# Designing a minibinder for a Deinococcus KTSC domain

The target, a KTSC domain-containing protein from Deinococcus: MSGVTLHPVDSSMMSHIGYDPASKTLTILFHSGKLYDYDGVPQEVYERFLAASSQGSFFRNEIDDCYEYRQVRGRR

The starting design, an 89-residue helical minibinder: SNEERVSRAWRLIRAIRRFVRRARRSGPDPEQARALIVLIRRLIREARRLIRSIDDSTSAGKEVSDELYNVIFDLDDLRDELEELLASQ

Folding the sequences together gives this model.
Amino acid sequence: MSGVTLHPVDSSMMSHIGYDPASKTLTILFHSGKLYDYDGVPQEVYERFLAASSQGSFFRNEIDDCYEYRQVRGRR
Amino acid sequence: SNEERVSRAWRLIRAIRRFVRRARRSGPDPEQARALIVLIRRLIREARRLIRSIDDSTSAGKEVSDELYNVIFDLDDLRDELEELLASQ
């Protein structure tokens, strides 16, 4: 969980995305400062997401409302 | 208009935040908290419906779509907080 490497992306919606292949958890850091985990995301979906010409459009079409998710909350 | 709907959504978010802050200090009114959770779910559905109707190939469409996702994310957070408050009773 906490060992996920986040990659910066050039997107109006999100600043970073990351993936843990062991747990199949996709992590997105949005420009709002919110950090979200998405469950059960196949590694090939993550690789397409990272390579997409528009991460925002990919999220809208392939991630949003397709996987269970939760906001990752810090202690402070 | 979409701008008016977004503005109304932000006003509702601010009102729900005030409710949550008071409930953290004094305990929630469970009936009111449950009613707000139902409202939040409805608002999220409406926001997603609007997003699907927007042509995000244009700059203006992307801006509105991005803002609607920010509305959804704040609503998700508020719903989670209300559920936590109810579970702690």
């Amino acid at each position: 969980m906490s060992g996920v490497t986040l990659h910066p992306v050039d997107s109006s919606m999100m600043s970073h995305i990351g993936y843990d292949p062991a747990s199949k958890t996709l992590t997105i850091l949005f420009h709002s400062g919110k950090l979200y985990d998405y469950d059960g995301v196949p590694q090939e979906v993550y690789e397409r997401f990272l390579a997409a010409s528009s991460q925002g459009s990919f999220f809208r079409n392939e991630i949003d409302d397709c996987y269970e998710y939760r906001q990752v909350r810090g202690r402070r | 208009s979409n701008e008016e709907r977004v503005s109304r959504a932000w006003r509702l978010i601010r009102a729900i935040r005030r409710f949550v802050r008071r409930a953290r200090r004094s305990g929630p009114d469970p009936e009111q908290a449950r009613a707000l959770i139902v409202l939040i779910r409805r608002l999220i559905r409406e926001a997603r419906r609007l997003i699907r109707s927007i042509d995000d190939s244009t700059s203006a469409g992307k801006e509105v779509s991005d803002e609607l996702y920010n509305v959804i994310f704040d609503l998700d957070d508020l719903r989670d907080e209300l559920e936590e408050l109810l579970a702690s009773q």

The site on the target combines a helical stretch (Ser57, Phe59, Arg60, Asn61), a strand surface (Phe30, Lys34, Tyr36, Tyr69, Gln71) and loops (Ser12, Met13, Ser32, Asp64, Asp65). The binder's second helix and the loop after it face target Arg60, Asp64 and Asp65, while its third helix runs from target Ser12 and Met13 across the strands. Both chains have a Tyr69, so watch which is meant.

All structures and changes in binding here are computed, and none has been confirmed by measurement. Each variant is built on the current lead, the best design so far, and compared with it. Every mutation is in the binder.

## The third helix and the target's strands

Is the binder predicted to bind better with P28I and F73Q? Pro28 lies in a loop with no steady target contact, while Phe73, in the third helix, packs against target Phe30, Lys34 and Tyr36.

Yes, predicted binding is better, and this variant becomes the current lead. Gln73 keeps that packing and adds a hydrogen bond to target Ser32 and a backbone hydrogen bond with target Gln71. An amide can pair with polar groups as a phenyl ring cannot, which may suit this partly polar surface. Ile28 makes no steady contact, but it could affect the fold, so the credit cannot be divided.

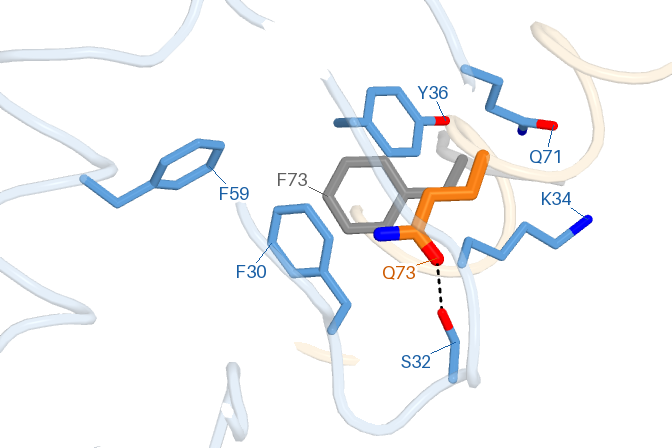
F73Q beside target Phe30, Ser32, Lys34, Tyr36 and Gln71, with the old side chain gray, the new one orange and target residues blue. Dashes in these pictures mark polar contacts in a single prediction; the discussion ignores those that don't recur across predictions.

Does a variant with K62L and E81D retain, exceed or fall short of the current lead's computed binding? Both sites are in the third helix, where Lys62 hydrogen-bonds to target Ser12 and Glu81 grazes target Arg73.

It retains about the same predicted binding, and the lead is unchanged. Leu62 gives up the hydrogen bond and only brushes target Arg60. Asp81 and binder Asp80 form salt bridges with target Arg73, and binder Asp66 forms one with target Arg60. Meanwhile, binder Ile54 loses its backbone hydrogen bond with target Arg60, and binder Asp74 its salt bridge with target Lys34. The gains and losses may simply cancel.

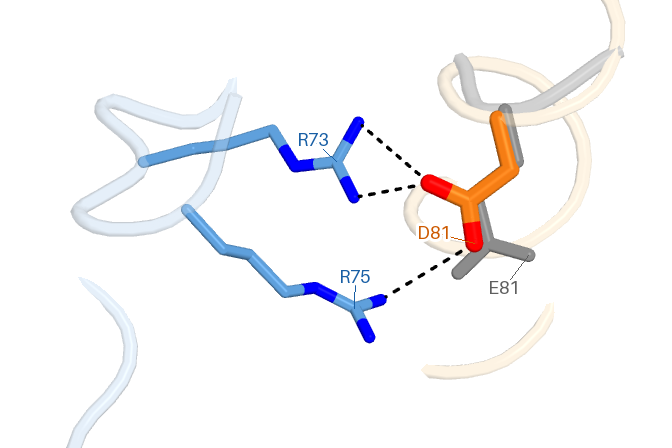
E81D near target Arg73 and Arg75.

## Around the target's Arg60 and Asp64

Are R52K and D76Y expected to make the binder stickier? Arg52, in the second helix, hydrogen-bonds to the backbone of target Arg60 and Asp64. Asp76, in the third, packs against target Tyr36 and Tyr69 and hydrogen-bonds to both.

No, it is predicted to be far less sticky, and we set it aside. The complex can no longer be modelled with confidence, so there are no new contacts to read. Lysine keeps the charge at 52, whereas tyrosine at 76 puts a bulky ring where a small carboxylate meets tyrosine hydroxyls. That makes D76Y the likelier culprit, though this pair cannot prove it.

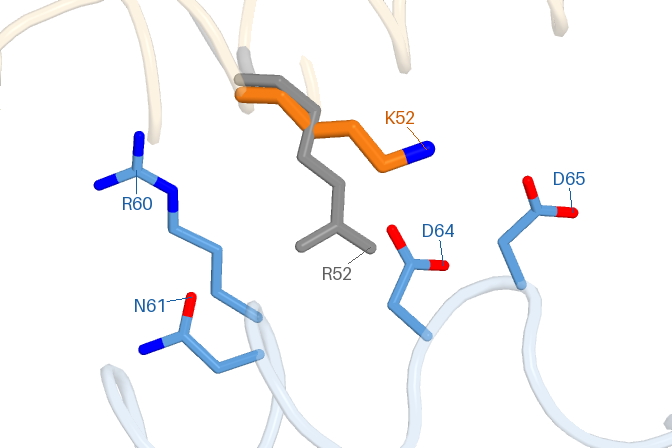
R52K laid onto the earlier design's pose, near target Arg60, Asn61, Asp64 and Asp65.

Could R48L and Y69L give a tighter modelled hold? Arg48, in the second helix, packs on target Asp64 and Asp65, forms a salt bridge with Asp64 and hydrogen-bonds to target Tyr69. The binder's own Tyr69, in the third helix, packs on target Met13, Phe59 and Asp64 and hydrogen-bonds to Asp64.

No, the computed hold is far looser, with no dependable docking, and the lead stays. Leucine offers neither a charge nor a hydroxyl, so target Asp64 plausibly loses its polar partners on both helices at once.

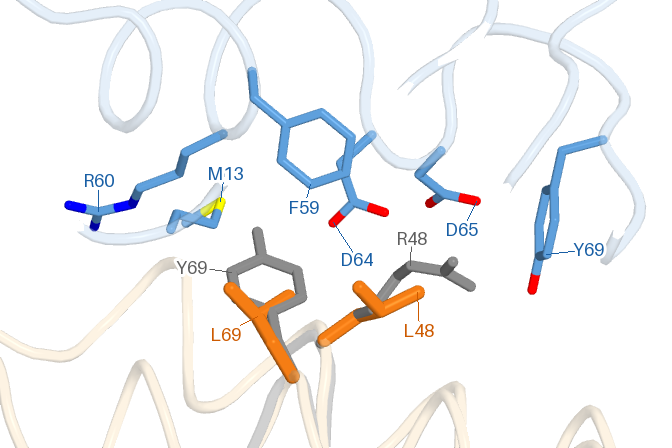
Y69L and R48L laid onto the earlier design's pose, beside target Met13, Phe59, Arg60, Asp64, Asp65 and Tyr69.

## Along the third helix

Is computed binding better with D66V and E84D? Asp66 lightly touches target Ser12 and Met13, and Glu84, near the end of the same helix, just reaches target Arg73.

Yes, the prediction is better, and both mutations are carried forward. Val66 touches the same residues just as lightly, and Asp84 has no steady contact, so the contacts do not explain the gain. A nonpolar side chain may be a better neighbor for methionine than a carboxylate is, but neither mutation is tested alone.

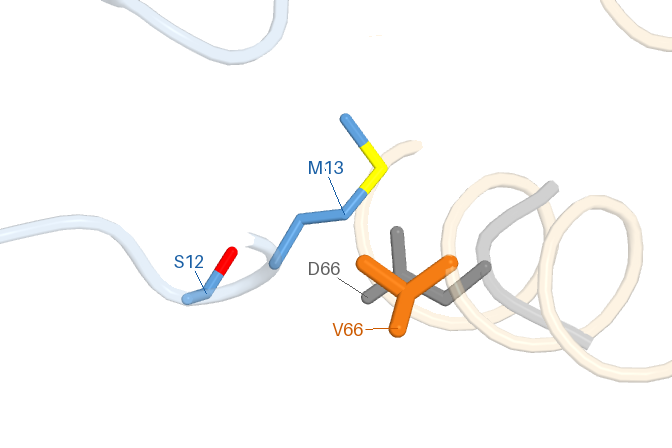
D66V beside target Ser12 and Met13.

Does pairing R48L with Y69T keep, surpass or fall short of the lead's predicted binding? As before, binder Arg48 engages target Asp64, Asp65 and Tyr69, while binder Tyr69 lies on target Met13 and Phe59 and hydrogen-bonds to Asp64.

It falls far short in the prediction, finds no convincing position on the target and is dropped. Threonine has a hydroxyl, but is probably too short to stand in for tyrosine. Since R48L appears in both variants at position 69, it could also account for both losses by itself.

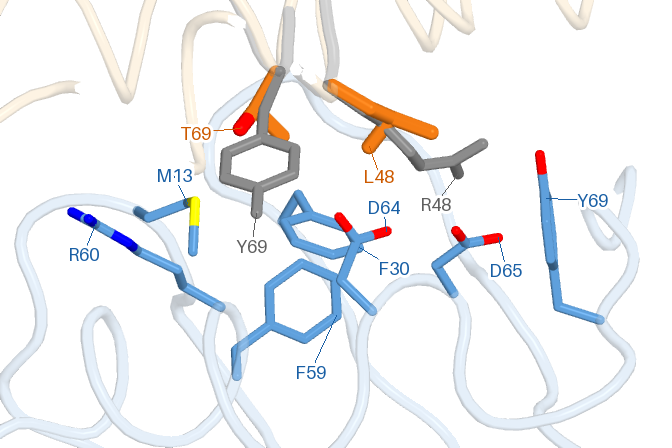
Y69T and R48L laid onto the earlier design's pose, near target Met13, Phe30, Phe59, Arg60, Asp64, Asp65 and Tyr69.

Is the binder predicted to be stickier with D77H and D80Q? These third-helix aspartates form salt bridges, Asp77 with target Lys34 and Asp80 with target Arg73.

No, it is expected to be much less sticky, so the lead stands. No reliable complex emerges. Removing both negative charges opposite a basic patch is a possible cause, but we cannot tell whether one position or the combination matters.

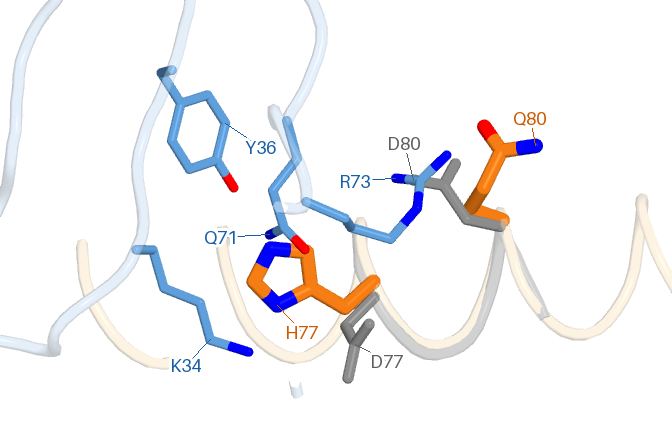
D77H and D80Q laid onto the earlier design's pose, near target Lys34, Tyr36, Gln71 and Arg73.

## The second helix and the acidic loop

Could R52E alone tighten the computed hold? Binder Arg52 donates hydrogen bonds to the backbone of target Arg60 and Asp64.

No, the predicted hold is much looser, the docking is uncertain, and the mutation is discarded. Here the loss belongs to a single position. Glutamate's side chain cannot donate hydrogen bonds to backbone carbonyls, and it brings negative charge close to target Asp64 and Asp65, which probably repel it.

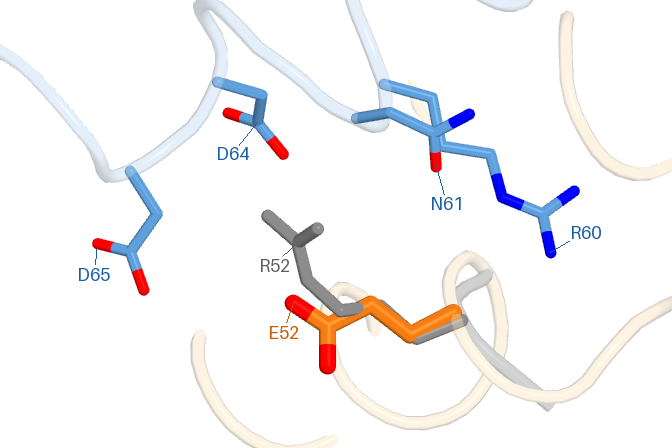
R52E laid onto the earlier design's pose, beside target Arg60, Asn61, Asp64 and Asp65.

Is the binder expected to bind better with R48M and R52D? Arg48 forms the salt bridge with target Asp64 and also contacts target Asp65 and Tyr69. Arg52, a turn along the helix, bonds to the target's backbone at Arg60 and Asp64.

No, computed binding is far worse, without a trustworthy arrangement of the chains, and we keep the lead. Methionine is long but uncharged, and aspartate repeats the charge reversal at 52. That reversal might be enough, so we learn little about position 48 itself.

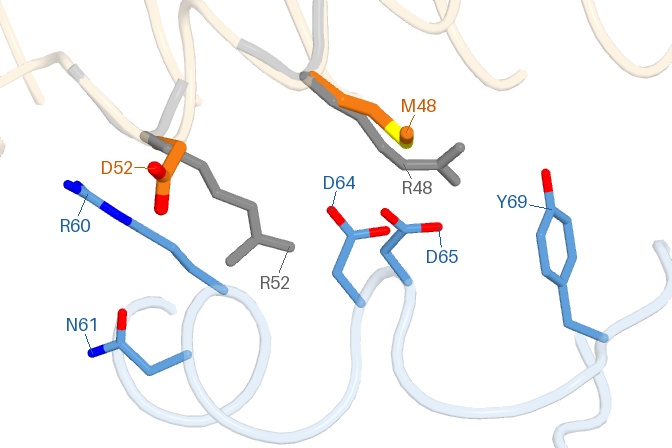
R48M and R52D laid onto the earlier design's pose, near target Arg60, Asn61, Asp64, Asp65 and Tyr69.

## Behind the contact face

Does L78H preserve, exceed or fall below the lead's modelled binding? Leu78 sits in the third helix and has no steady contact with the target.

It falls far below in the prediction and is not kept. The binder has no well-defined placement, and no lost target contact explains why. Leucine may help pack the binder's helices together, in which case a polar histidine could disturb the fold that presents the interface.

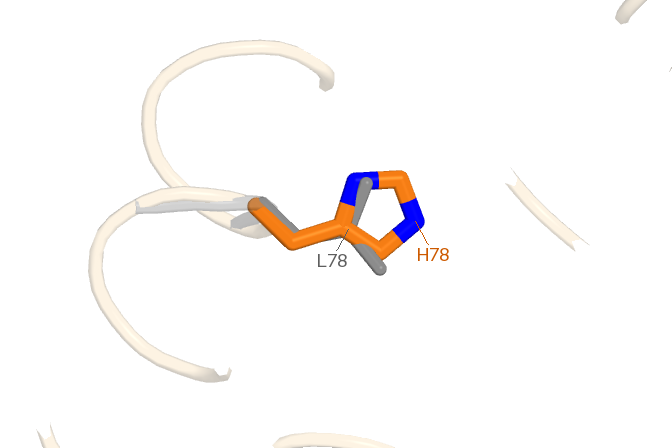
L78H laid onto the earlier design's pose, with no target residue close enough to be drawn.

Is E46A expected to make the binder stickier? Glu46 sits in the second helix and likewise has no steady contact with the target.

Yes, it is predicted to be stickier, and it becomes the current lead. Ala46 makes no steady contact either, but binder Val66 now packs on target Met13. The effect appears indirect. Alanine favors helices and might steady the binder, although the contacts cannot establish that.

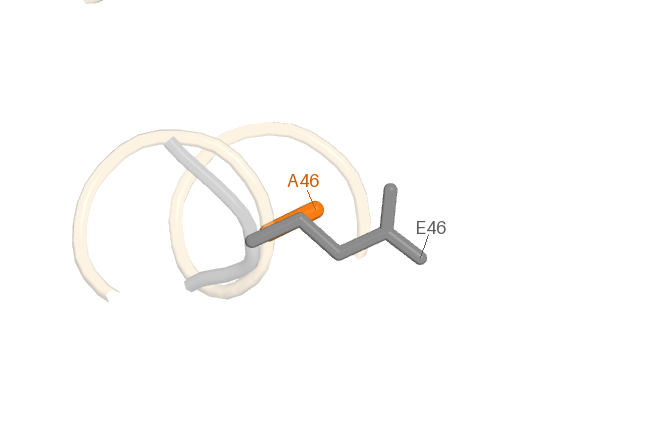
E46A, with no target residue close enough to be drawn.

## Between the target's Arg60 and Ser12

Could R52K and K62D give a tighter predicted hold? In the current lead, Arg52 has a backbone hydrogen bond with target Arg60 and a salt bridge with target Asp65. Lys62 now has no steady target contact.

Yes, the modelled hold is tighter, and both mutations join the lead. Lys52 hydrogen-bonds to the backbone of target Arg60, though the salt bridge is gone. Asp62 hydrogen-bonds to target Ser12, and binder Val66 now packs on that serine too. A short hydrogen-bond acceptor may help seat this end of the helix. We cannot apportion the gain, but lysine is evidently tolerated at 52 here, which strengthens the earlier suspicion of D76Y.

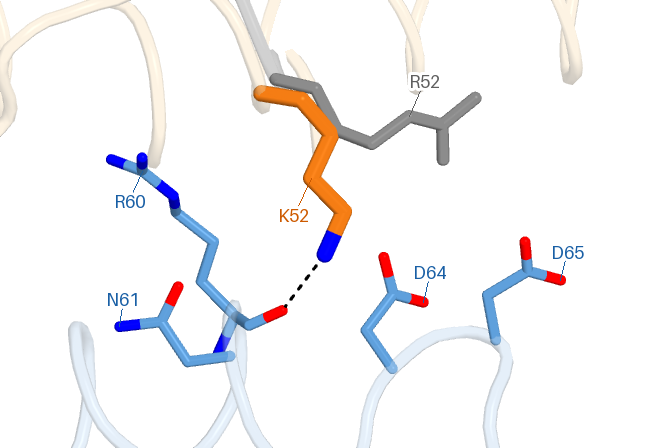
R52K beside target Arg60, Asn61, Asp64 and Asp65.

Do K52Q and V66I improve computed binding? Lys52 hydrogen-bonds to the backbone of target Arg60, and Val66 packs on target Ser12 and Met13.

No, predicted binding is far worse, and neither is adopted. Gln52 still has a backbone hydrogen bond with target Arg60, and Ile66 packs where valine did, so the contacts reveal little. Losing positive charge near the acidic loop would fit the other results at 52, but the larger isoleucine could also contribute.

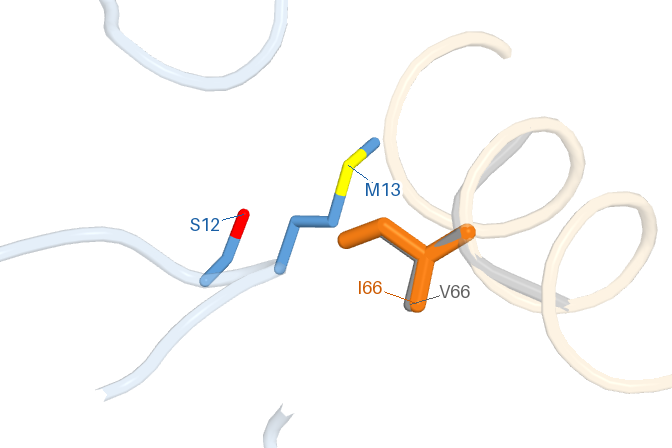
V66I against target Ser12 and Met13.

## The edges of the site

Is a variant with D77L and L85M predicted to match, exceed or fall short of the lead? In the third helix, Asp77 now only skims target Lys34 and Gln71, and Leu85 has no steady target contact.

It falls far short in computed binding, so the lead remains. Leu77 brushes target Gln71, and Met85 makes no steady contact. Such small changes at the interface do not explain so large a loss.

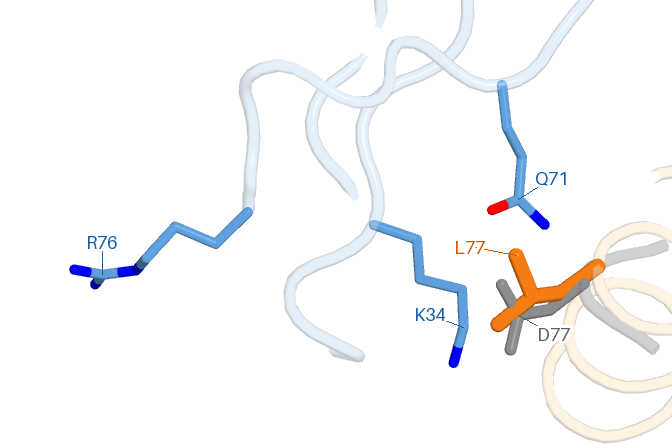
D77L near target Lys34, Gln71 and Arg76.

Would I51W and D56H make the modelled binder stickier? Ile51, in the second helix, packs on target Arg60. Asp56, in the following loop, packs on that arginine, forms a salt bridge with it and hydrogen-bonds to target Ser57.

No, the variant is predicted to be far less sticky and is left behind. Trp51 spreads over target Met13, Phe59, Arg60 and Asp64 and makes a backbone hydrogen bond with Arg60. His56 hydrogen-bonds to target Ser57 and Arg60 and still packs on Arg60, but the salt bridge is lost.

The binder's other residues shift too. Its Tyr69 gains packing on target Phe30 but loses it on Asp64, its Arg48 stops packing on target Asp65, and its Ile54 loses the backbone bond with target Arg60. The large ring may displace useful contacts, the missing charge may matter, or both.

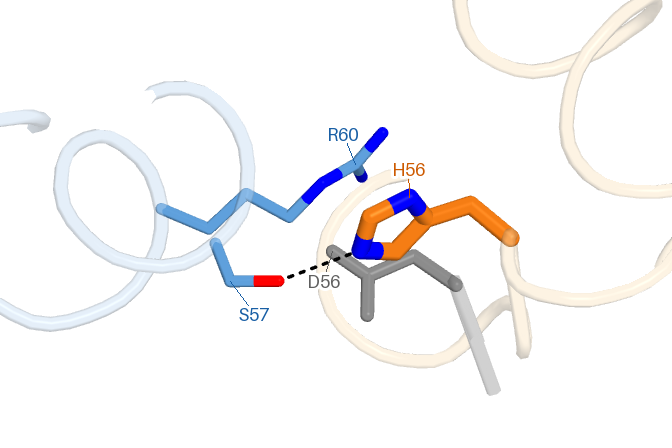
D56H beside target Ser57 and Arg60.

Could D56S and N70R tighten the predicted hold? Asp56 pairs with target Arg60 and hydrogen-bonds to target Ser57, while Asn70, in the third helix, is in slight contact with target Ser32.

No, the expected hold is far looser, and the lead is kept. Ser56 makes only a hydrogen bond to target Arg60, Arg70 packs on target Ser32, and binder Lys52 loses its bond to the Arg60 backbone. Both replacements of Asp56 remove the salt bridge, suggesting that the charge matters, though each comes with another mutation.

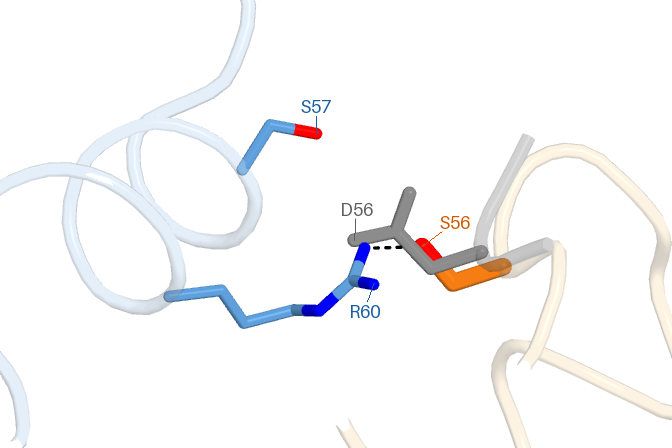
D56S beside target Ser57 and Arg60.

Is the binder expected to bind better with D77L alone? In the current lead, Asp77 makes only glancing contact with target Lys34 and Gln71.

No, predicted binding is about the same, and the mutation is not carried forward. Leu77 packs on target Arg73, perhaps making up for whatever the aspartate supplies. The earlier loss with D77L and L85M therefore points to Met85 or to the combination. Position 77 does not seem to need an acid in this design.

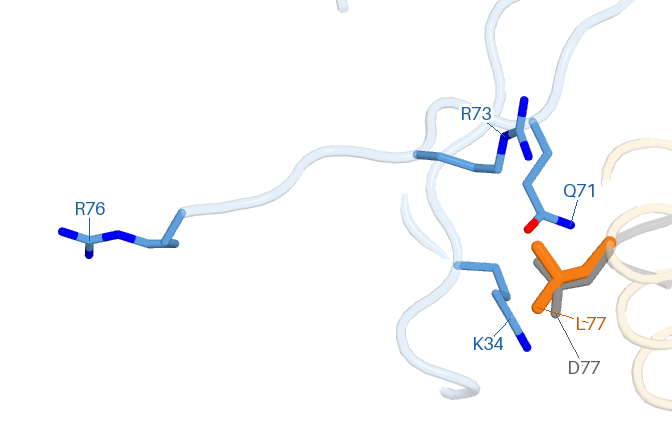
D77L near target Lys34, Gln71, Arg73 and Arg76.

## What this target wants

The best design overall carries P28I, E46A, R52K, K62D, D66V, F73Q and E84D. It is predicted to bind far better than the starting design, with a confidently modelled interface.

Its sequence: SNEERVSRAWRLIRAIRRFVRRARRSGIDPEQARALIVLIRRLIRAARRLIKSIDDSTSAGDEVSVELYNVIQDLDDLRDELEDLLASQ

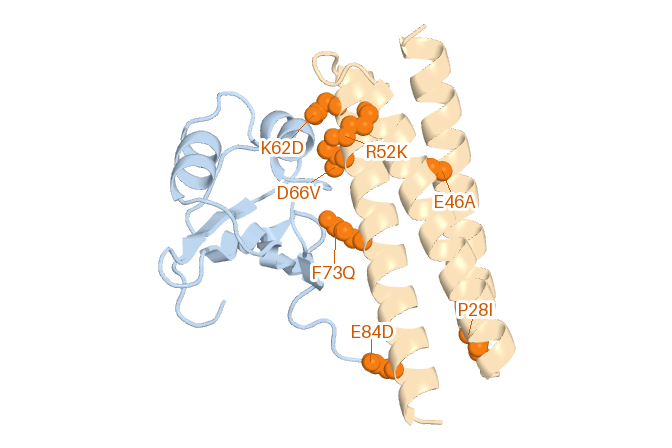
The whole final complex, with the target pale blue, the binder pale orange and the side chains that differ from the start as orange spheres.

The predictions favor a binder that complements the target's charges around Arg60, Asp64 and Asp65. Binder Arg48 pairs with target Asp64, and position 52 does best with a positive hydrogen-bond donor, lysine or arginine. Binder Ile51, the backbone of Ile54 and an acidic Asp56 surround target Arg60.

Along the third helix, the favored design places Asp62 at target Ser12 and a compact, nonpolar Val66 against Ser12 and Met13. Binder Tyr69 combines ring packing on target Met13 and Phe59 with a hydrogen bond to Asp64. Gln73 both packs and hydrogen-bonds on the strand surface, and a small, acidic Asp76 meets target Tyr36 and Tyr69. Most of these preferences come from paired mutations, so they are firmer as a set than one by one. Away from the target, the predictions favor alanine at 46 and leucine at 78 and probably 85.

They argue most directly against glutamate at 52 and histidine at 78. More tentatively, they disfavor stripping target Asp64 of its polar partners, neutralizing 52 or 56, removing the acids at 77 and 80 together, and putting bulky rings at 51 or 76.